Edits to a minibinder against the AP complex sigma subunit

Target, AP complex subunit sigma from Sesamum radiatum: MIRGVIIMNDQGKPRLIRFYEFQFYAVELRMSVILLKWIRFLGRAMIINLQDVRLVYKTFATLYFVFIFDKSENELAMLDLMQVFVETLDKCFSNVCELDIVFNFNKVHTILDEMILGGQVLETSCSEVVMAVEDISK

Starting binder, 92 residues: RGELLNLYRALRARGKSAREVMFHIGDLALTELFRAMADGSASPRQLENALRTAEGVADVIDRFRKNADDPSLDEKHLNELEAVVVQAARND

In silico complex, binder last:
Amino acid sequence: MIRGVIIMNDQGKPRLIRFYEFQFYAVELRMSVILLKWIRFLGRAMIINLQDVRLVYKTFATLYFVFIFDKSENELAMLDLMQVFVETLDKCFSNVCELDIVFNFNKVHTILDEMILGGQVLETSCSEVVMAVEDISK
Amino acid sequence: RGELLNLYRALRARGKSAREVMFHIGDLALTELFRAMADGSASPRQLENALRTAEGVADVIDRFRKNADDPSLDEKHLNELEAVVVQAARND
Repeated sequence: MIRGVIIMNDQGKPRLIRFYEFQFYAVELRMSVILLKWIRFLGRAMIINLQDVRLVYKTFATLYFVFIFDKSENELAMLDLMQVFVETLDKCFSNVCELDIVFNFNKVHTILDEMILGGQVLETSCSEVVMAVEDISK
Repeated sequence: RGELLNLYRALRARGKSAREVMFHIGDLALTELFRAMADGSASPRQLENALRTAEGVADVIDRFRKNADDPSLDEKHLNELEAVVVQAARND
């Protein structure tokens, strides 16, 4: 299952954090900074394998997008899903930037909810997600 | 129980490079943080200790990365890492 989704800037400040089974209170900034430093250390890999979980990350528009998932998920499928998430944001906000995420956090969460529910993948089609989100906002 | 300190000492005794030591200590520290976050019975103190340790390890790794072109600094960063894992063992 997917355990978490993080969007953070190049200073490690979180712009979106969603956890799906972690007990987590008031530590989002500390976690984002830890993960950014780890990602920068590894530098070459878009996939990070830990003992119990795996991470995929992608940079786009000066943002770091991170999916945290367990070994039941396929790494390449998670990279594809992340690409769909980035493309959906880019279509919804017309060249998405950090400020779009900050000022429209509800819509970003809505987009994420159309793709992932309770850590389970619901939708993998960018066009279907965009249509569903546009229907909600009408 | 000081598993990070034990791993650090084993890696150093086997002559592993500074990057290899940083990688394996970072891997275990982050793994233990995710386990503490997933453990419904973890106390606030246990979670805070796992966070502090992961932060300290990440800070050393980041300084090591920024200075990776100067191997003469490797022993300094390894000593900094040792201090973090020693403190983690004391907090257990």

The site on the target combines a helical surface (including R30, M31, I34, K37, W38 and F41) with nearby strands and loops (including F22, Q23, L50, Q51, D52 and V53). The binder meets it with helices 2 and 3. All structures and binding outcomes here are computational estimates, and none has been measured. Each design is compared with the parent, the best design up to that point. Residues belong to the binder unless marked as the target's.

1. If R35Y/M37F is made, binding is likely to be much poorer. In the parent's helix 2, R35 hydrogen-bonds to target Q51 and forms a salt bridge with target D52, while M37 lies against target F19, F22 and M31. The aromatic replacements remove a charge and add rigid bulk, but no reliable pose emerges to show which matters.

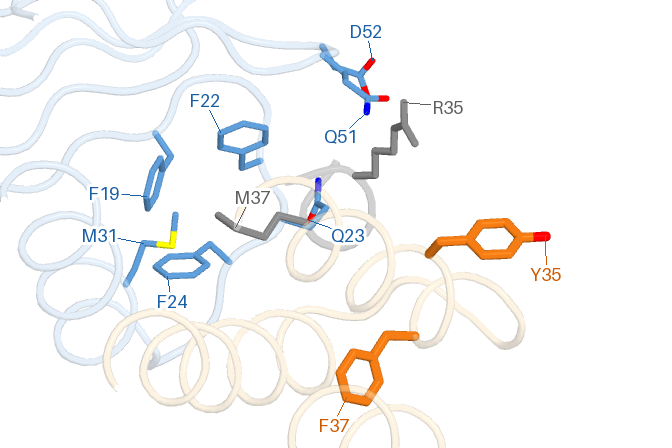
R35Y/M37F laid onto the parent's pose near target F22, M31, Q51 and D52, with old side chains gray, new ones orange and target residues blue. Each close-up shows one of several predicted models, with close polar atoms joined by dashes; the text counts only contacts that most of the models share.

2. With R35M/L51K, predicted binding goes down. M35 loses the arginine's polar bonds and only grazes target Q51. In helix 3, L51 rests on target V27 and R30, whereas K51 makes little contact and brings a positive charge near that arginine. Either edit could be responsible.

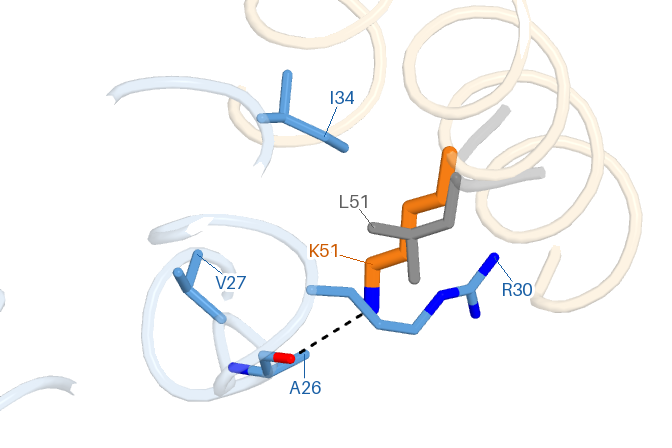
L51K beside target A26, V27, R30 and I34.

3. Mutant T31L/R35L has greatly diminished predicted binding. Both edits put leucine opposite the polar target loop at Q51 and D52, where T31 and R35 sit in the parent. Leucine cannot replace the arginine's hydrogen bond or salt bridge, a plausible cost, although the model finds no dependable pose.

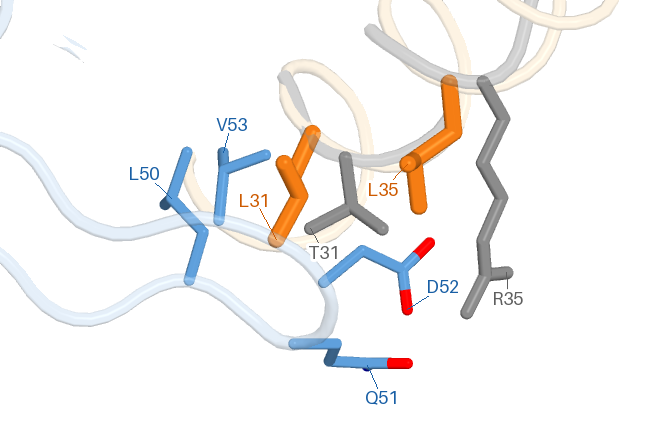
T31L/R35L laid onto the parent's pose near target L50, Q51, D52 and V53.

4. R65N, in helix 3, has a neutral influence on predicted binding. R65 touches target F41 but lies close to the like charge of target R40. N65 keeps the F41 contact and hydrogen-bonds to the backbone of R40. This apparently favorable exchange brings no clear gain, and the parent stays.

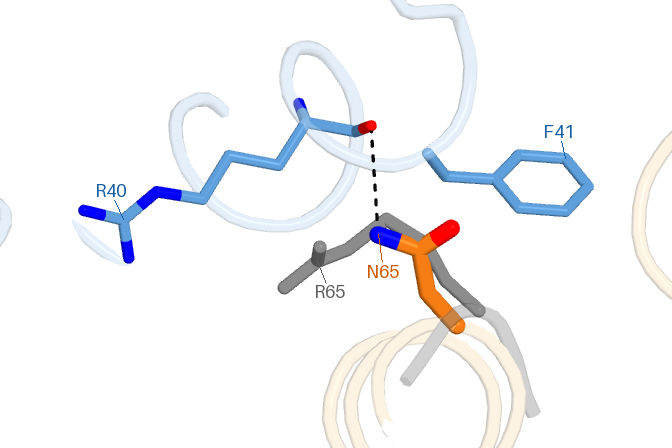
R65N beside target R40 and F41.

5. The computed outcome of F23Y/L30K is a less stable complex. Both positions are in helix 2. Y23 retains the phenylalanine's contacts with target W38, F41 and L42. L30 lies against target L35, W38 and L50, but K30 keeps only W38. A charge in this nonpolar patch is the likelier cause, though the edits are not separated.

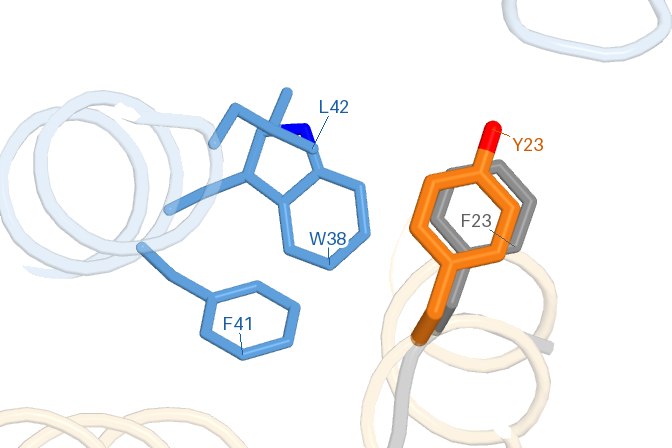
F23Y beside target W38, F41 and L42.

6. For the D62Q variant, the predicted verdict is inconsequential. Aspartate and glutamine both rest against target K37 from helix 3, suggesting that this contact does not need a negative charge. The edit is not kept.

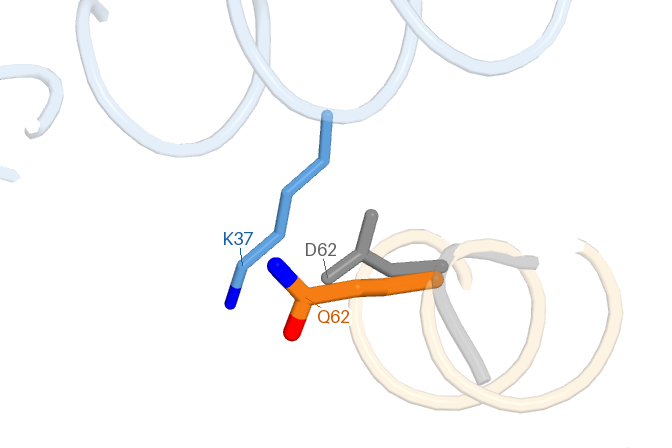
D62Q beside target K37.

7. If T31N/D59T is made, binding is likely to be better. T31 simply touches target Q51, whereas N31 hydrogen-bonds to its backbone and also reaches target L50. In helix 3, T59 replaces a salt bridge to target K37 with a hydrogen bond. Elsewhere, D27 meets target W38 and D39 gains a backbone hydrogen bond to target Q23. The added polar anchoring may explain the gain, and the pair is carried forward as the new parent.

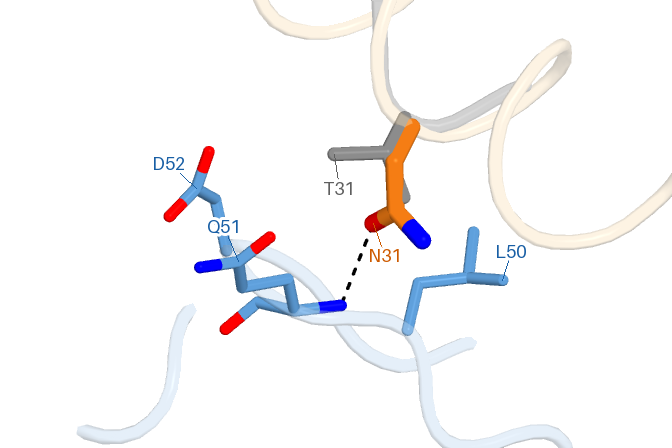
T31N beside target L50, Q51 and D52.

8. With N31S/T59D, predicted binding stays about level. S31 keeps the hydrogen bond to the backbone of target Q51 but loses target L50, and D59 restores the salt bridge to target K37. Backbone bonds to target Q23 are lost. A small polar residue at 31 and either kind of link to K37 appear workable. The parent retains N31 and T59.

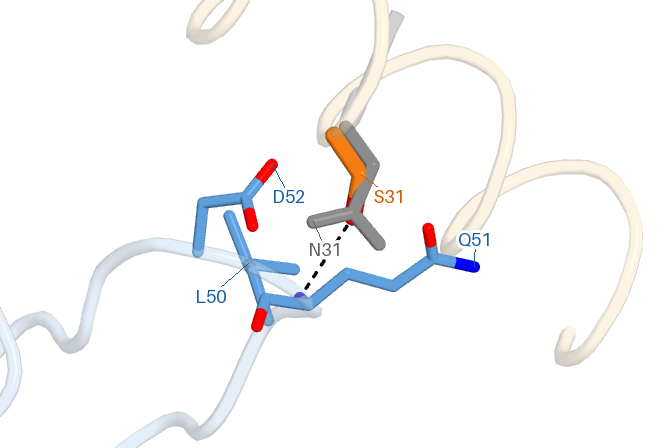
N31S beside target L50, Q51 and D52.

9. In mutant F34Y/E55V, predicted binding is sharply diminished. From helix 2, F34 fills a hydrophobic pocket formed by target F22, M31, L35, L50, V53, L55 and I68. Y34 reaches only V53 and I68, perhaps because its hydroxyl is hard to bury. In helix 3, V55 still touches target R30 and I34 but loses the glutamate's salt bridge to R30. Both losses may contribute.

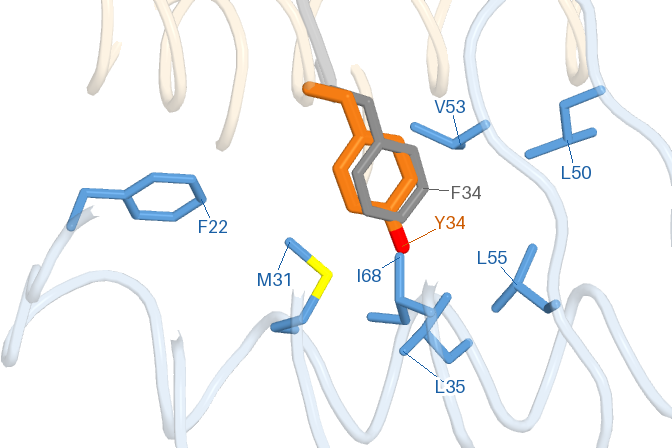
F34Y among target F22, M31, L35, L50, V53, L55 and I68.

10. D27E/R52D is predicted to favor binding. In helix 2, E27 touches target W38 as D27 does. In helix 3, R52 places a positive charge near target R30, and D52 turns that repulsion into a salt bridge. The charge reversal is the more evident explanation, although it is not tested alone. This design becomes the parent.

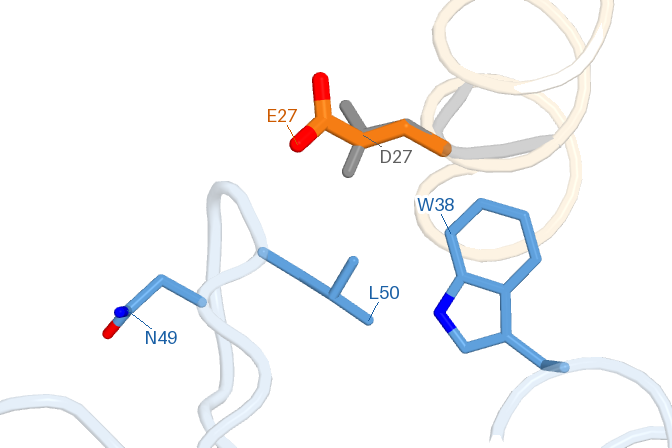
D27E beside target W38, N49 and L50.

11. The modelled outcome of L51I/A58K is a strongly destabilized complex. In the parent's helix 3, L51 contacts target V27 and R30, and A58 contacts target I34 and K37. Lysine at 58 would sit near a like charge, and isoleucine changes the branching at 51. With no trustworthy pose, both explanations remain tentative.

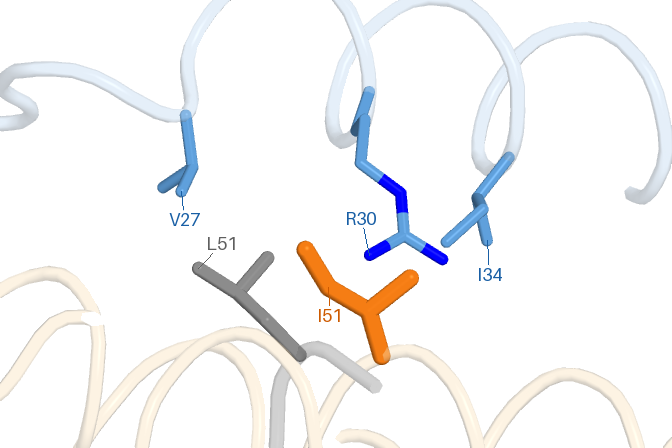
L51I beside target V27, R30 and I34.

12. The A54V variant is predicted to make little difference. Valine, like alanine, meets target I34 from helix 3. L51 gains a contact with target A26, while L30, F34 and A38 each give up some packing. The extra bulk seems tolerated without benefit, and A54 stays.

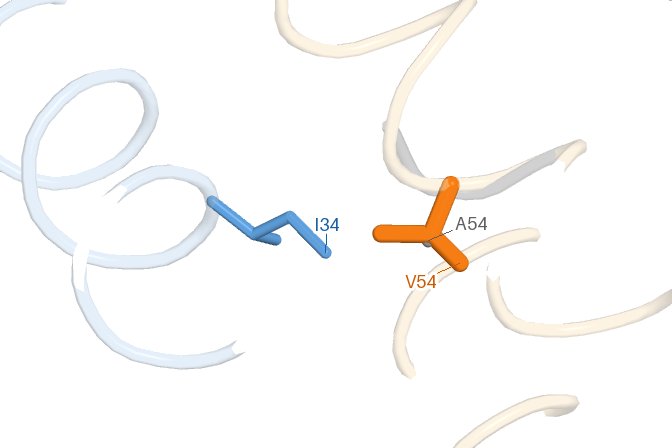
A54V beside target I34.

13. If R35Y is made alone, binding is likely to be poorer. The hydrogen bond to target Q51 and the salt bridge to target D52 disappear, and the tyrosine only brushes D52. This isolates a cost of replacing R35, consistent with the losses in designs 1, 2 and 3.

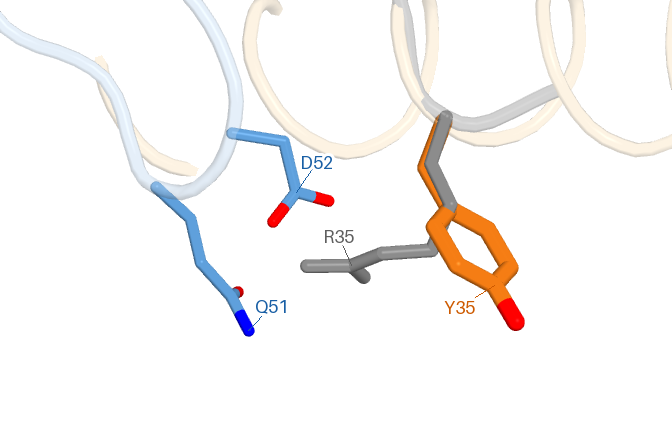
R35Y beside target Q51 and D52.

14. With L30K/R65L, predicted binding drops steeply. No reliable pose is obtained. Lysine again replaces the leucine that covers target L35, W38 and L50, while L65 removes the charge near target R40. Design 5 makes L30K the main suspect, but a cost from leucine at 65 cannot be excluded.

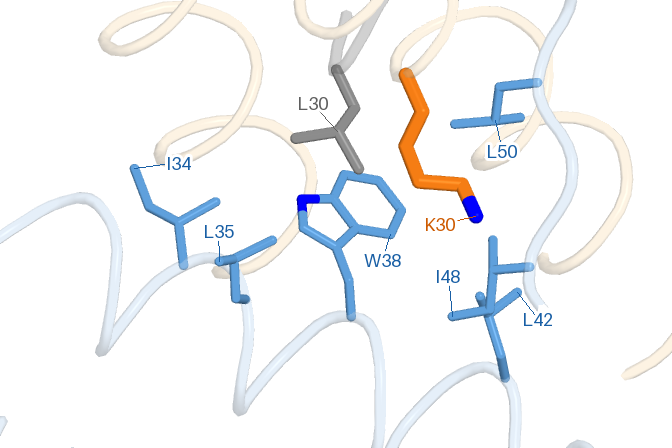
L30K near target L35, W38, L42 and L50.

15. Mutant R35S/A58W shows much weaker predicted binding. S35 hydrogen-bonds to target D52 but loses the salt bridge and the bond to target Q51. W58 extends beyond target I34 and K37 to F41. The binder shifts, and R19 and M22 lose contact with target F41. The large ring may displace the binder, though losing R35 probably costs something too.

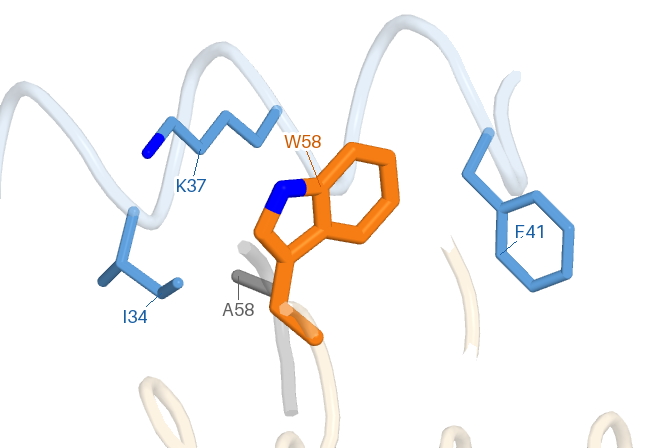
A58W beside target I34, K37 and F41.

16. E48R, in helix 3, has no appreciable influence on predicted binding. E48 forms a salt bridge with target R30, whereas R48 makes no lasting contact. The bridge may be dispensable because binder D52 and E55 already pair with that arginine. The parent is retained.

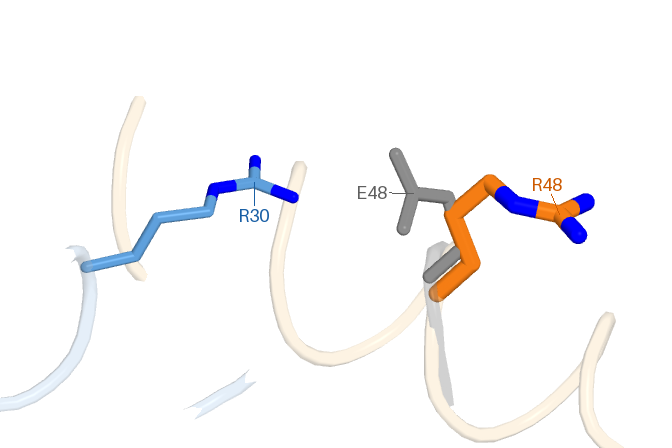
E48R near target R30.

17. The computed outcome of A58M is a more stable complex. Methionine keeps the alanine's contacts with target I34 and K37 and also reaches target W38, although L30 loses target L35. A flexible, uncharged chain appears to fill space that the charged lysine and bulky tryptophan of designs 11 and 15 may suit poorly. A58M is carried forward.

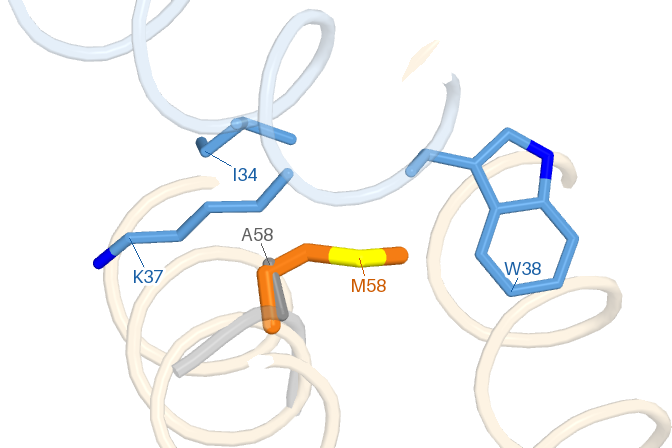
A58M beside target I34, K37 and W38.

18. For the L30E/R65N variant, the predicted verdict is highly detrimental. E30 keeps target W38 but leaves L50 for target L42 and a salt bridge with target R44. The binder moves, N65 only skims target F41, and R19 and M22 lose that residue. Since R65N alone is neutral in an earlier parent, the charge at 30 is the probable cause, despite its new salt bridge.

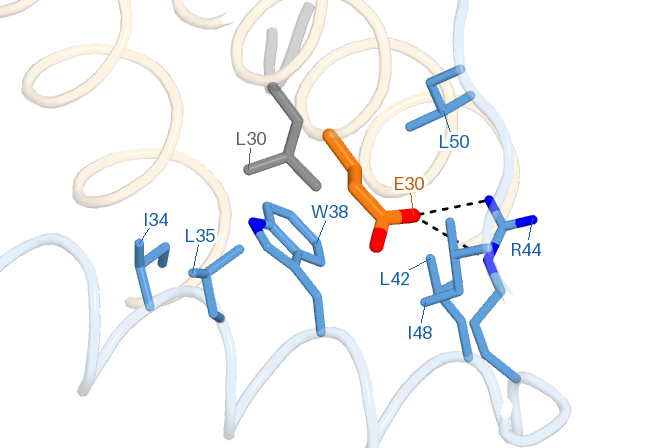
L30E near target W38, L42, R44 and L50.

19. If R19E/D39E is made, binding is likely to be comparable. In helix 2, E19 loses the arginine's hydrogen bond to the backbone of target F41 and scarcely touches that residue. In the loop after that helix, E39 loses the backbone bond to target Q23. These contacts appear dispensable, and the edits are not kept.

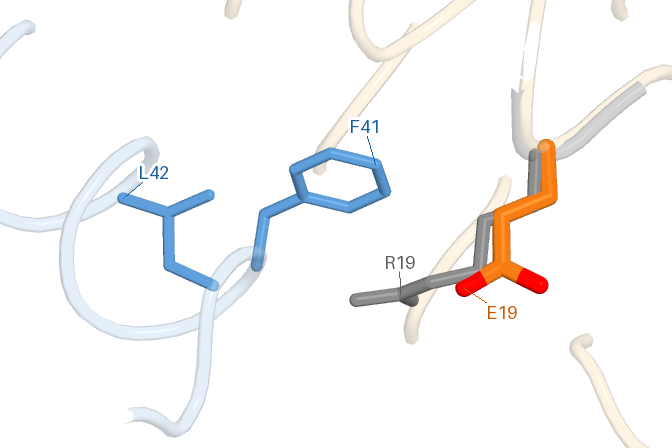
R19E beside target F41 and L42.

The best design overall is design 17, which carries D27E/T31N/R52D/A58M/D59T. It has a confidently modelled interface and is predicted to bind far better than the starting binder.

Final binder: RGELLNLYRALRARGKSAREVMFHIGELALNELFRAMADGSASPRQLENALDTAEGVMTVIDRFRKNADDPSLDEKHLNELEAVVVQAARND

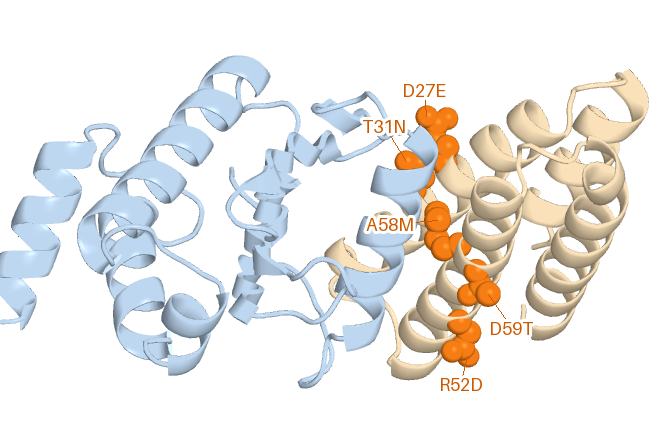
The final complex, with the target pale blue, the binder pale orange and side chains that differ from the start as orange spheres.

The predictions favor a hydrophobic center bordered by matched polar groups. In helix 2, F34 fills the pocket around target L50, V53 and I68, L30 covers target W38 and L50, and F23 and M37 extend the nonpolar face. In helix 3, the favored residue at 58 is methionine, which spans target I34, K37 and W38. At the borders, the models prefer arginine at 35 for target Q51 and D52, a small hydrogen-bonding residue at 31 for the backbone of target Q51, and acidic residues at 52 and 55 for target R30. Of these preferences, only R35 and M58 are supported by single edits.

Positions 19, 39, 48, 54, 59, 62 and 65 each accept at least one alternative with little predicted effect. The clearest things to avoid are replacing R35 and placing either charge at 30. Tyrosine at 34, lysine or tryptophan at 58, and replacements of L51 are also disfavored, although each appears only alongside another edit.